Interviewer: The target is zebrafish leucine-rich repeat-containing protein 39 (lrrc39): MTGVTVCCGTVNSIKALWETRIKKTKDDLKKEKEQKDRRAVGRLTGAWEDRIILAKLKEKIVTEEGRVILRIEKEEWKTLPPALVQLSQIQEWQLHRIGLQRIPRFISSFQSLIVLDLSRNSVTEIPKEIGKLTRLRELLLSYNRVSYVPEELGCCENLEKLELAMNRDLDELPTQLSNLKKLSHLDLSMNQFTTIPDCVVNLPSLEWLDMGSNILETLPDNIHRMEKLHTLWLPRNELEYLPDNISRMKSLDTLVLSKNKLRDIPPLMEGMSNLRFVNFRDNPLTYDVTLPDLNEDVEEEENDREMFGREFMNFYIQEARKRGSQNFTSVLNVMLEGVSETA

The starting binder is a nanobody, numbered sequentially along its chain: EVQVVESGGGLVQPGGSLRLSCAASGFTFSSGLYIMAWYRQAPGNQHERVAIITGQGWTNYRDSVKGRFTISRDNAKNTGYLQMNSLKSEDTAVYYCATKYWTETGWEPELDYWGQGTQVTVSS

Here is the predicted structure of the unmutated complex.
């Protein structure tokens, strides 16, 4: 007896069921054939178009370093034809400047896909079928028109690199993005983010983040949960201050904060021993400081890495400490002078 | 020529309400290229961002005004709004509407369009 018990049948009952299904199938196929014979002329034209399209697509396939790549550049393909599914063994799509307007839903048929590079197109959305691509390691959609990222992207468990730079309307991400346990590289630059989303802060493997040229006003207080982050690009935002917890980002090597609205630098950043490059240029810092003349020797090889940005940061913190003490001392002196005069 | 003009400021008692308007001309609030923000400046202070609305309608507010102020826009009228409720004396400032747009390389600060400002005074 089968695993389905809809009747009290034995082997004979199952056989009768299958015979009924076979008869229905034969009848359906006969009707379908009769309809097809009446439309044979139109069908022949369509079959030739499919063969021509498929032949063109096969000419775009290259093999490099053991990978099967579909490569199309600067040739207009606003949509991709369904015939492409017959080439589902392709491991990389490299489709640049082809005017592509959407990622086809049949993308789910490309189970061998490792790299999906659709940079510099006109893609408006990522279909939920993207979540079926469990071997996908890189999704590159920079310079498109994506305004929404589906929660199903969080199912791409092997994704290591996601680029969504210059998708001008993009301003939020689904919470499920934090499910991407292998994501190490995230580019969200040139979009409309007003804060770093919680799902980004919760990415356990993130090593490189670019959110430059957004409209960030603050950073989350829990930014230090990004324990593996070594590069953080935040130029051209509206940041007014940094959270003190930024000093707890022990892996941080590179921090670019140029062209923001920062007024001060958290003093605990002085202890960030792994921070080698930090850039505070073009910020309205409260104190105007000038580095010692040692910067005239910046061109010397020994000091290049240590003198850029980090020396300024440490000097600023030290000067802010001194001037803060002088301000407190001045207030105390005025208070003491007032007491002396009355006493 | 691109112009941004604020209106709706005035004198109001604590707890009162005002609605600021930001009329834009010379461009449109078409899908996604333009954002709108309200800034304010009290005497002796720097400009501070009060509220922002993105091209897709995502909003963000300064903590001191959350729950009291609401930013919105009407793309058909090319106009943005700031509804200010439960006004406090510390809300006294000149309020500026600013619009920004993304170029293909990101936004440029030099492409920011600011209005002349409208005075809001909250006093009994």

Designer: All structures and outcomes here are computed predictions, with no binding measured.

Interviewer: How would binding shift if the binder took on L33R?

Designer: It would likely weaken, so the starting sequence remains the working design. Leu33, in the binder's CDR1 loop, rests against the target's Arg168. With arginine there, the binder cannot be placed reliably, so its new contacts are unknown. Repulsion between two positive side chains is a plausible cause.

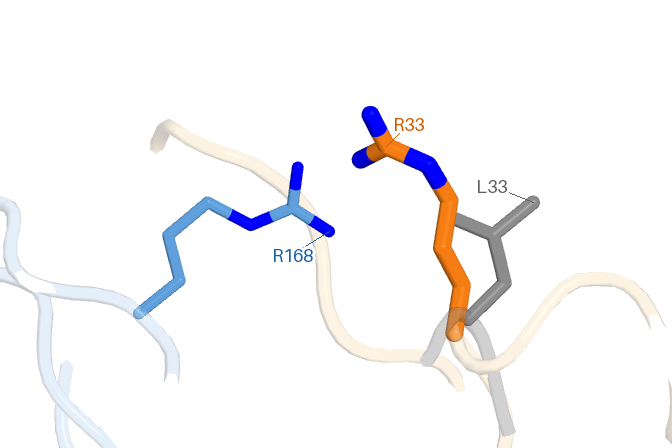
L33R beside target Arg168, with the old binder laid onto the new pose, the old side chain gray, the new one orange and target residues blue. Each close-up shows one of several predicted models, with close polar atoms joined by dashes; the text follows the consensus of the predictions, so the two can differ.

Interviewer: I'm deciding whether to order the W58K variant. Does it bind better or worse than the working design?

Designer: Far better, by prediction, and the edit is kept. In CDR2, Trp58 lies against the target's Asp171 and Glu172. Lysine touches the same pair, and the binder's Thr54 now sits snugly against Asp171 too. I infer that this acidic patch prefers a slimmer, polar side chain to a bulky aromatic ring.

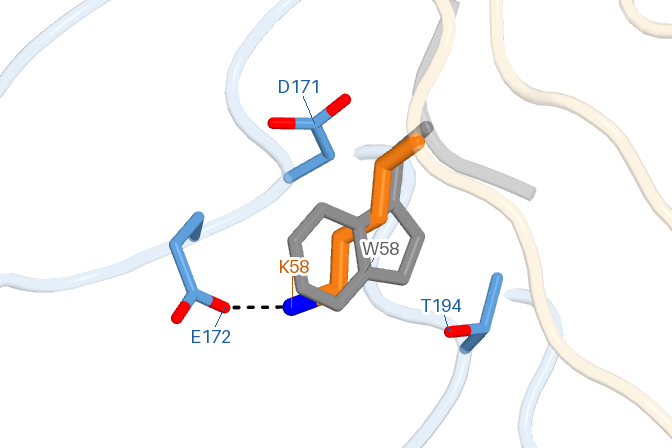
W58K with target Asp171, Glu172 and Thr194.

Interviewer: Tell me what T54S does to affinity.

Designer: It lowers the predicted affinity, so Thr54 stays. This CDR2 threonine hydrogen-bonds to the target's Asp171 and fits against both it and Gln192. Serine keeps the Asp171 contacts but loses Gln192, and the binder shifts. Its Ile35 slips off target Gln192 and its Gln56 loosens against target Asp169, while its Trp107 gains contacts along target Arg236 to Glu238. Threonine's methyl group probably helps seat the loop.

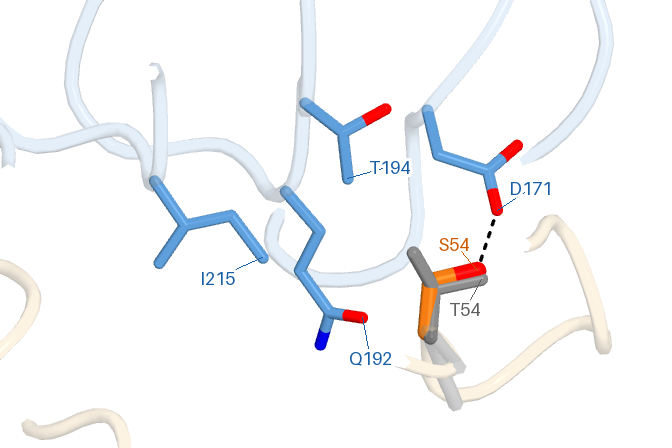
T54S with target Asp171, Gln192, Thr194 and Ile215.

Interviewer: How does the G55T variant compare with the working design in affinity?

Designer: It is predicted to outperform it, and takes its place. Gly55, in CDR2, offers only a backbone hydrogen bond to the target's Gln192. Threonine preserves that bond, nestles against Gln192 and adds hydrogen bonds to it and to target Asp169. Filling this space with a small polar group likely explains the gain, even though the binder's Ile35 draws away from Gln192.

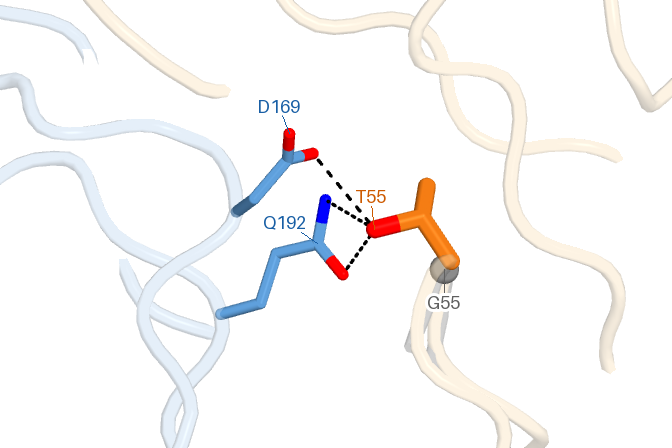
G55T with target Asp169 and Gln192.

Interviewer: How do T55H, Q56R and E108R together change affinity?

Designer: They probably leave it unchanged, and none is carried forward. His55 keeps a hydrogen bond to target Asp169 and the backbone bond to target Gln192, but loses threonine's other Gln192 contacts. Gln56 bonds to the backbones of target Ser147 and Asp169; arginine keeps the first bond and leans on both residues. Position 108, in CDR3, only grazes target Arg236 either way. Gains and losses may cancel.

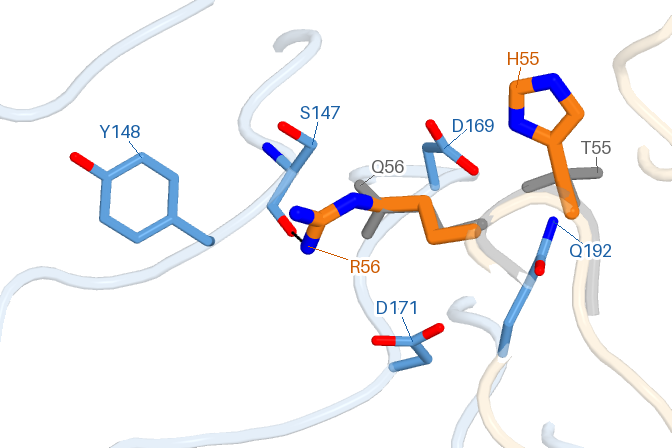
T55H and Q56R with target Ser147, Tyr148, Asp169, Asp171 and Gln192.

Interviewer: How would binding shift with Q56H, K100H and E104L?

Designer: It would probably not shift, so the working design stands. His56 trades glutamine's bonds to the target backbone for contact with Ser147 and Asp169, including a hydrogen bond to the latter. In CDR3, Lys100 touches target Ile215 and forms a salt bridge with target Glu238, whereas histidine finds no lasting partner. Position 104, previously at the fringe, gains a backbone bond to target Arg168. The other edits could be masking a cost of losing that bridge.

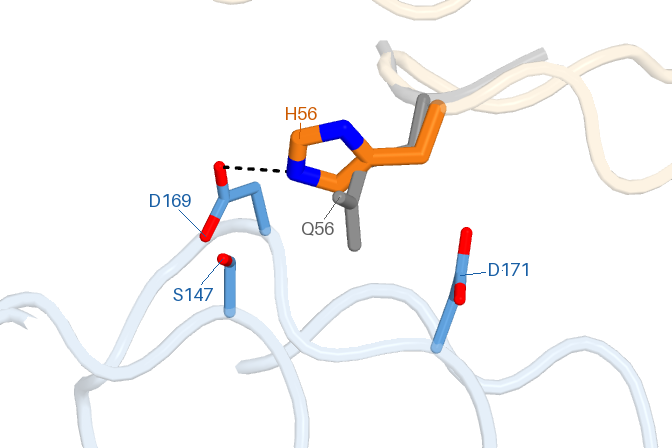
Q56H with target Ser147, Asp169 and Asp171.

Interviewer: Suppose I order the variant with Q56R, K58R and N60S. Does it bind better or worse?

Designer: Neither; it is predicted to be about the same, and is set aside. Arg56 again favors target Ser147, giving up the bond to target Asp169's backbone. Arg58 keeps lysine's bond to the backbone of target Asp171 and adds salt bridges with Asp171 and Glu172. Ser60, like asparagine, touches target Thr194. Meanwhile the binder's Thr55 and Trp102 lose some contacts, which may offset the added charge pairing.

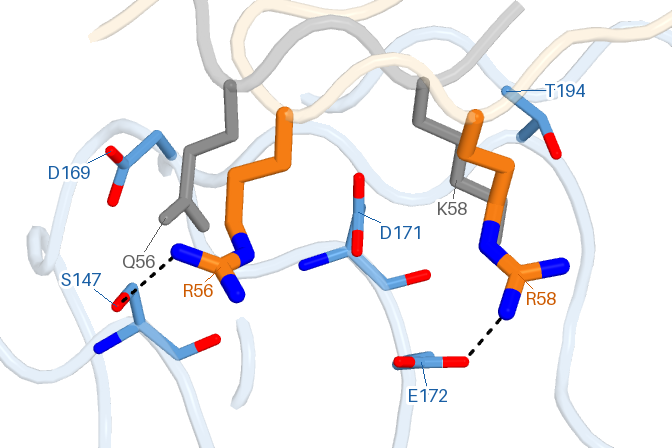
Q56R and K58R with target Ser147, Asp169, Asp171, Glu172 and Thr194.

Interviewer: Tell me what Q56K, K58N and T103S do to affinity.

Designer: They raise the predicted affinity slightly, and all three enter the working design. Lys56 keeps the bond to target Ser147's backbone, loses the one to Asp169's, and forms salt bridges with target Asp171 and Glu172. Asn58 bonds to the side chain of Asp171, where lysine reached its backbone. Position 103, in CDR3, only skims target Met166 before and after. Moving the positive charge along CDR2 may suit the acidic patch, but no single edit can take the credit.

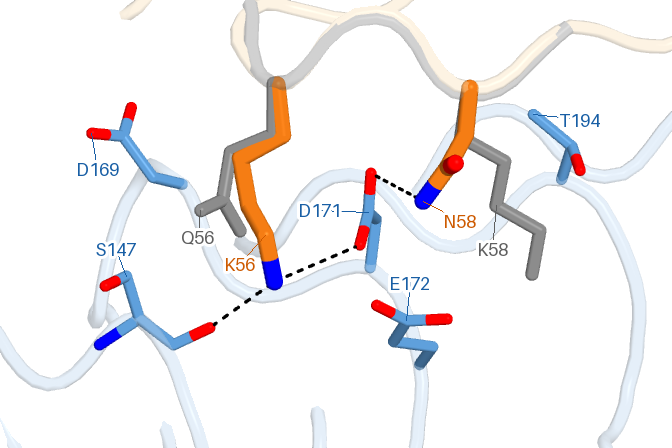
Q56K and K58N with target Ser147, Asp169, Asp171, Glu172 and Thr194.

Interviewer: I would like to know how the I35L variant compares with the working design.

Designer: It matches it closely in modelled affinity and is not adopted. Ile35, in CDR1, now only brushes the target's Gln192 and Ile215. Leucine makes firmer contact with Gln192, while the binder's Lys56 eases off target Asp169. Rearranging the same hydrophobic bulk seems to offer little.

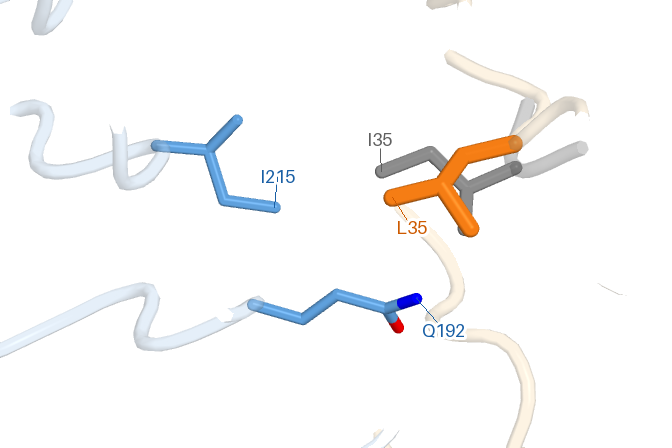
I35L with target Gln192 and Ile215.

Interviewer: How does I52L change affinity?

Designer: It probably leaves it unchanged, so Ile52 stays in CDR2. Both side chains sit against the target's Ile215, and that hydrophobic contact appears to accept either shape. Elsewhere, the binder's Trp107 gains a backbone bond to target Arg236 but loses its contact with Ile215.

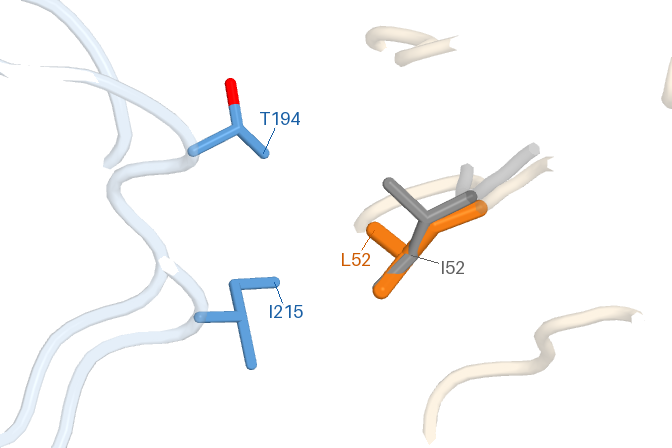
I52L with target Thr194 and Ile215.

Interviewer: How would binding shift if the binder took on I35A?

Designer: It would probably strengthen, and Ala35 joins the working design. Isoleucine has only glancing contact with target Gln192 and Ile215, and alanine hardly reaches Gln192, so direct contacts don't explain it. Elsewhere, the binder's Leu33 meets target Arg168, its Ile52 meets target Thr194, and its Arg49 gains a backbone bond to target Glu240, though its Lys56 loses the bridge to target Glu172. Less bulk may let the neighbors settle closer.

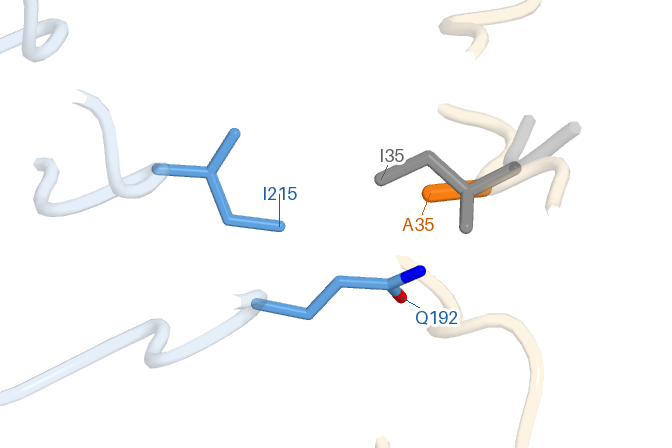
I35A with target Gln192 and Ile215.

Interviewer: I'm weighing an order for the K56N variant. Does it bind better or worse?

Designer: Neither; expected binding is about the same, and Lys56 stays. Asparagine gives up the bond to target Ser147 and the salt bridge with target Asp171, and bonds to the backbone of target Asp169 instead. The binder's Glu104 also gains a bridge to target Arg145. Either the charge at 56 matters little, or the new contacts compensate.

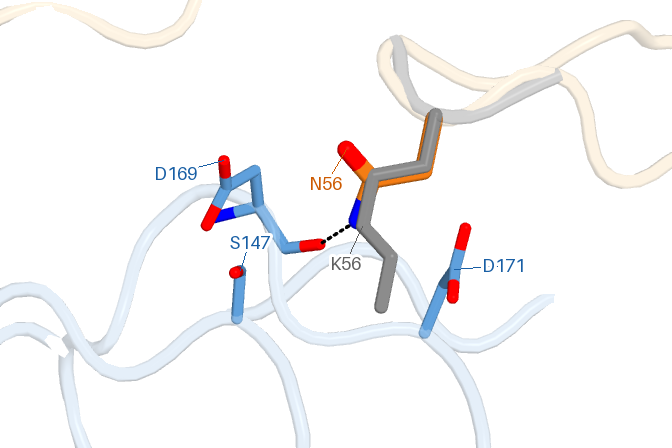
K56N with target Ser147, Asp169 and Asp171, the old binder laid onto the new pose.

Interviewer: Tell me what K56R does to affinity.

Designer: It leaves the computed affinity about where it is, so lysine is retained. Arginine hydrogen-bonds to target Ser147 and lies along it and Asp169, without lysine's bridge to target Asp171. This position seems able to use several polar arrangements about equally well.

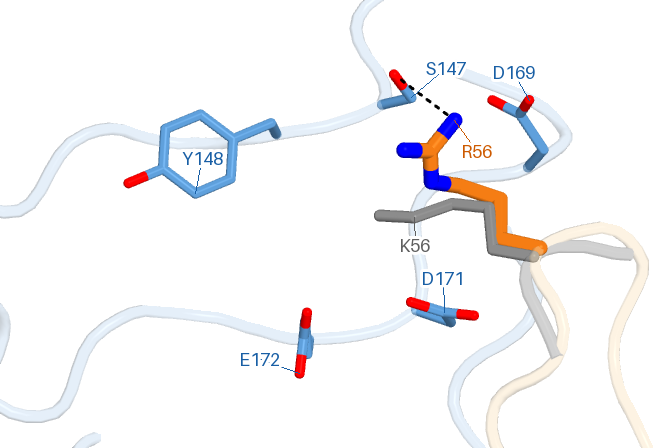
K56R with target Ser147, Tyr148, Asp169, Asp171 and Glu172.

Interviewer: How does the N60T variant compare with the working design?

Designer: Its predicted affinity is a close match, and Asn60 stays. Both residues touch the target's Thr194 from CDR2, and threonine adds a hydrogen bond to it. The binder's Glu108 also gains a salt bridge with target Arg236. Such polar contacts may do little more than replace interactions with water.

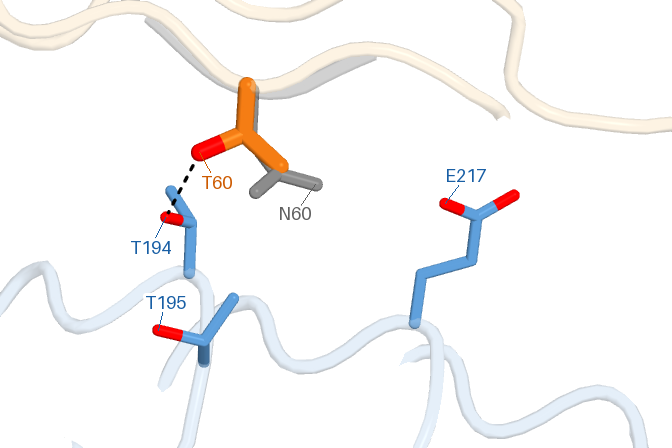
N60T with target Thr194, Thr195 and Glu217.

Interviewer: Which design comes out best overall?

Designer: The one carrying I35A, G55T, Q56K, W58N and T103S relative to the start. It is predicted to bind far better than the starting nanobody, with a confidently modelled interface. Its sequence is: EVQVVESGGGLVQPGGSLRLSCAASGFTFSSGLYAMAWYRQAPGNQHERVAIITTKGNTNYRDSVKGRFTISRDNAKNTGYLQMNSLKSEDTAVYYCATKYWSETGWEPELDYWGQGTQVTVSS

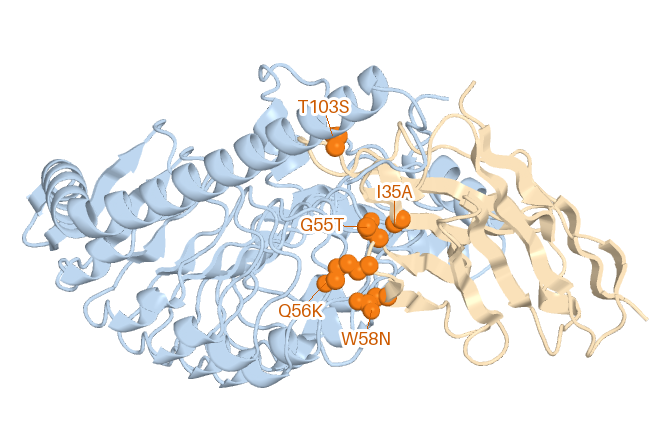
The whole final complex, with the target pale blue, the binder pale orange and side chains that differ from the start as orange spheres.

Interviewer: What does this target want from a binder?

Designer: The predictions favor a polar CDR2 facing the target's Asp169, Asp171 and Gln192: threonines at binder positions 54 and 55, and a hydrogen-bond donor such as asparagine or lysine at 58. Position 56 accepts lysine, arginine or asparagine, and 60 takes asparagine or threonine. They also favor a small residue at 35, leucine at 33 against target Arg168, and a branched hydrophobic residue at 52 against target Ile215.

The rest of the modelled interface is not probed by single edits. The binder's Trp102 spans target Arg168, Asn191, Gln192 and Ile215, and its Trp107 covers target Asn214, Ile215, Asn237 and Glu238. Its Tyr39, Arg49, Arg62 and Lys100 supply hydrogen bonds and positive charge to the target's Glu217, Glu238 and Glu240.

In the binder, the predictions argue against arginine at 33, serine at 54, glycine at 55 and tryptophan at 58. They also caution against judging an edit by its new bonds alone, since several variants add one with no expected gain in binding.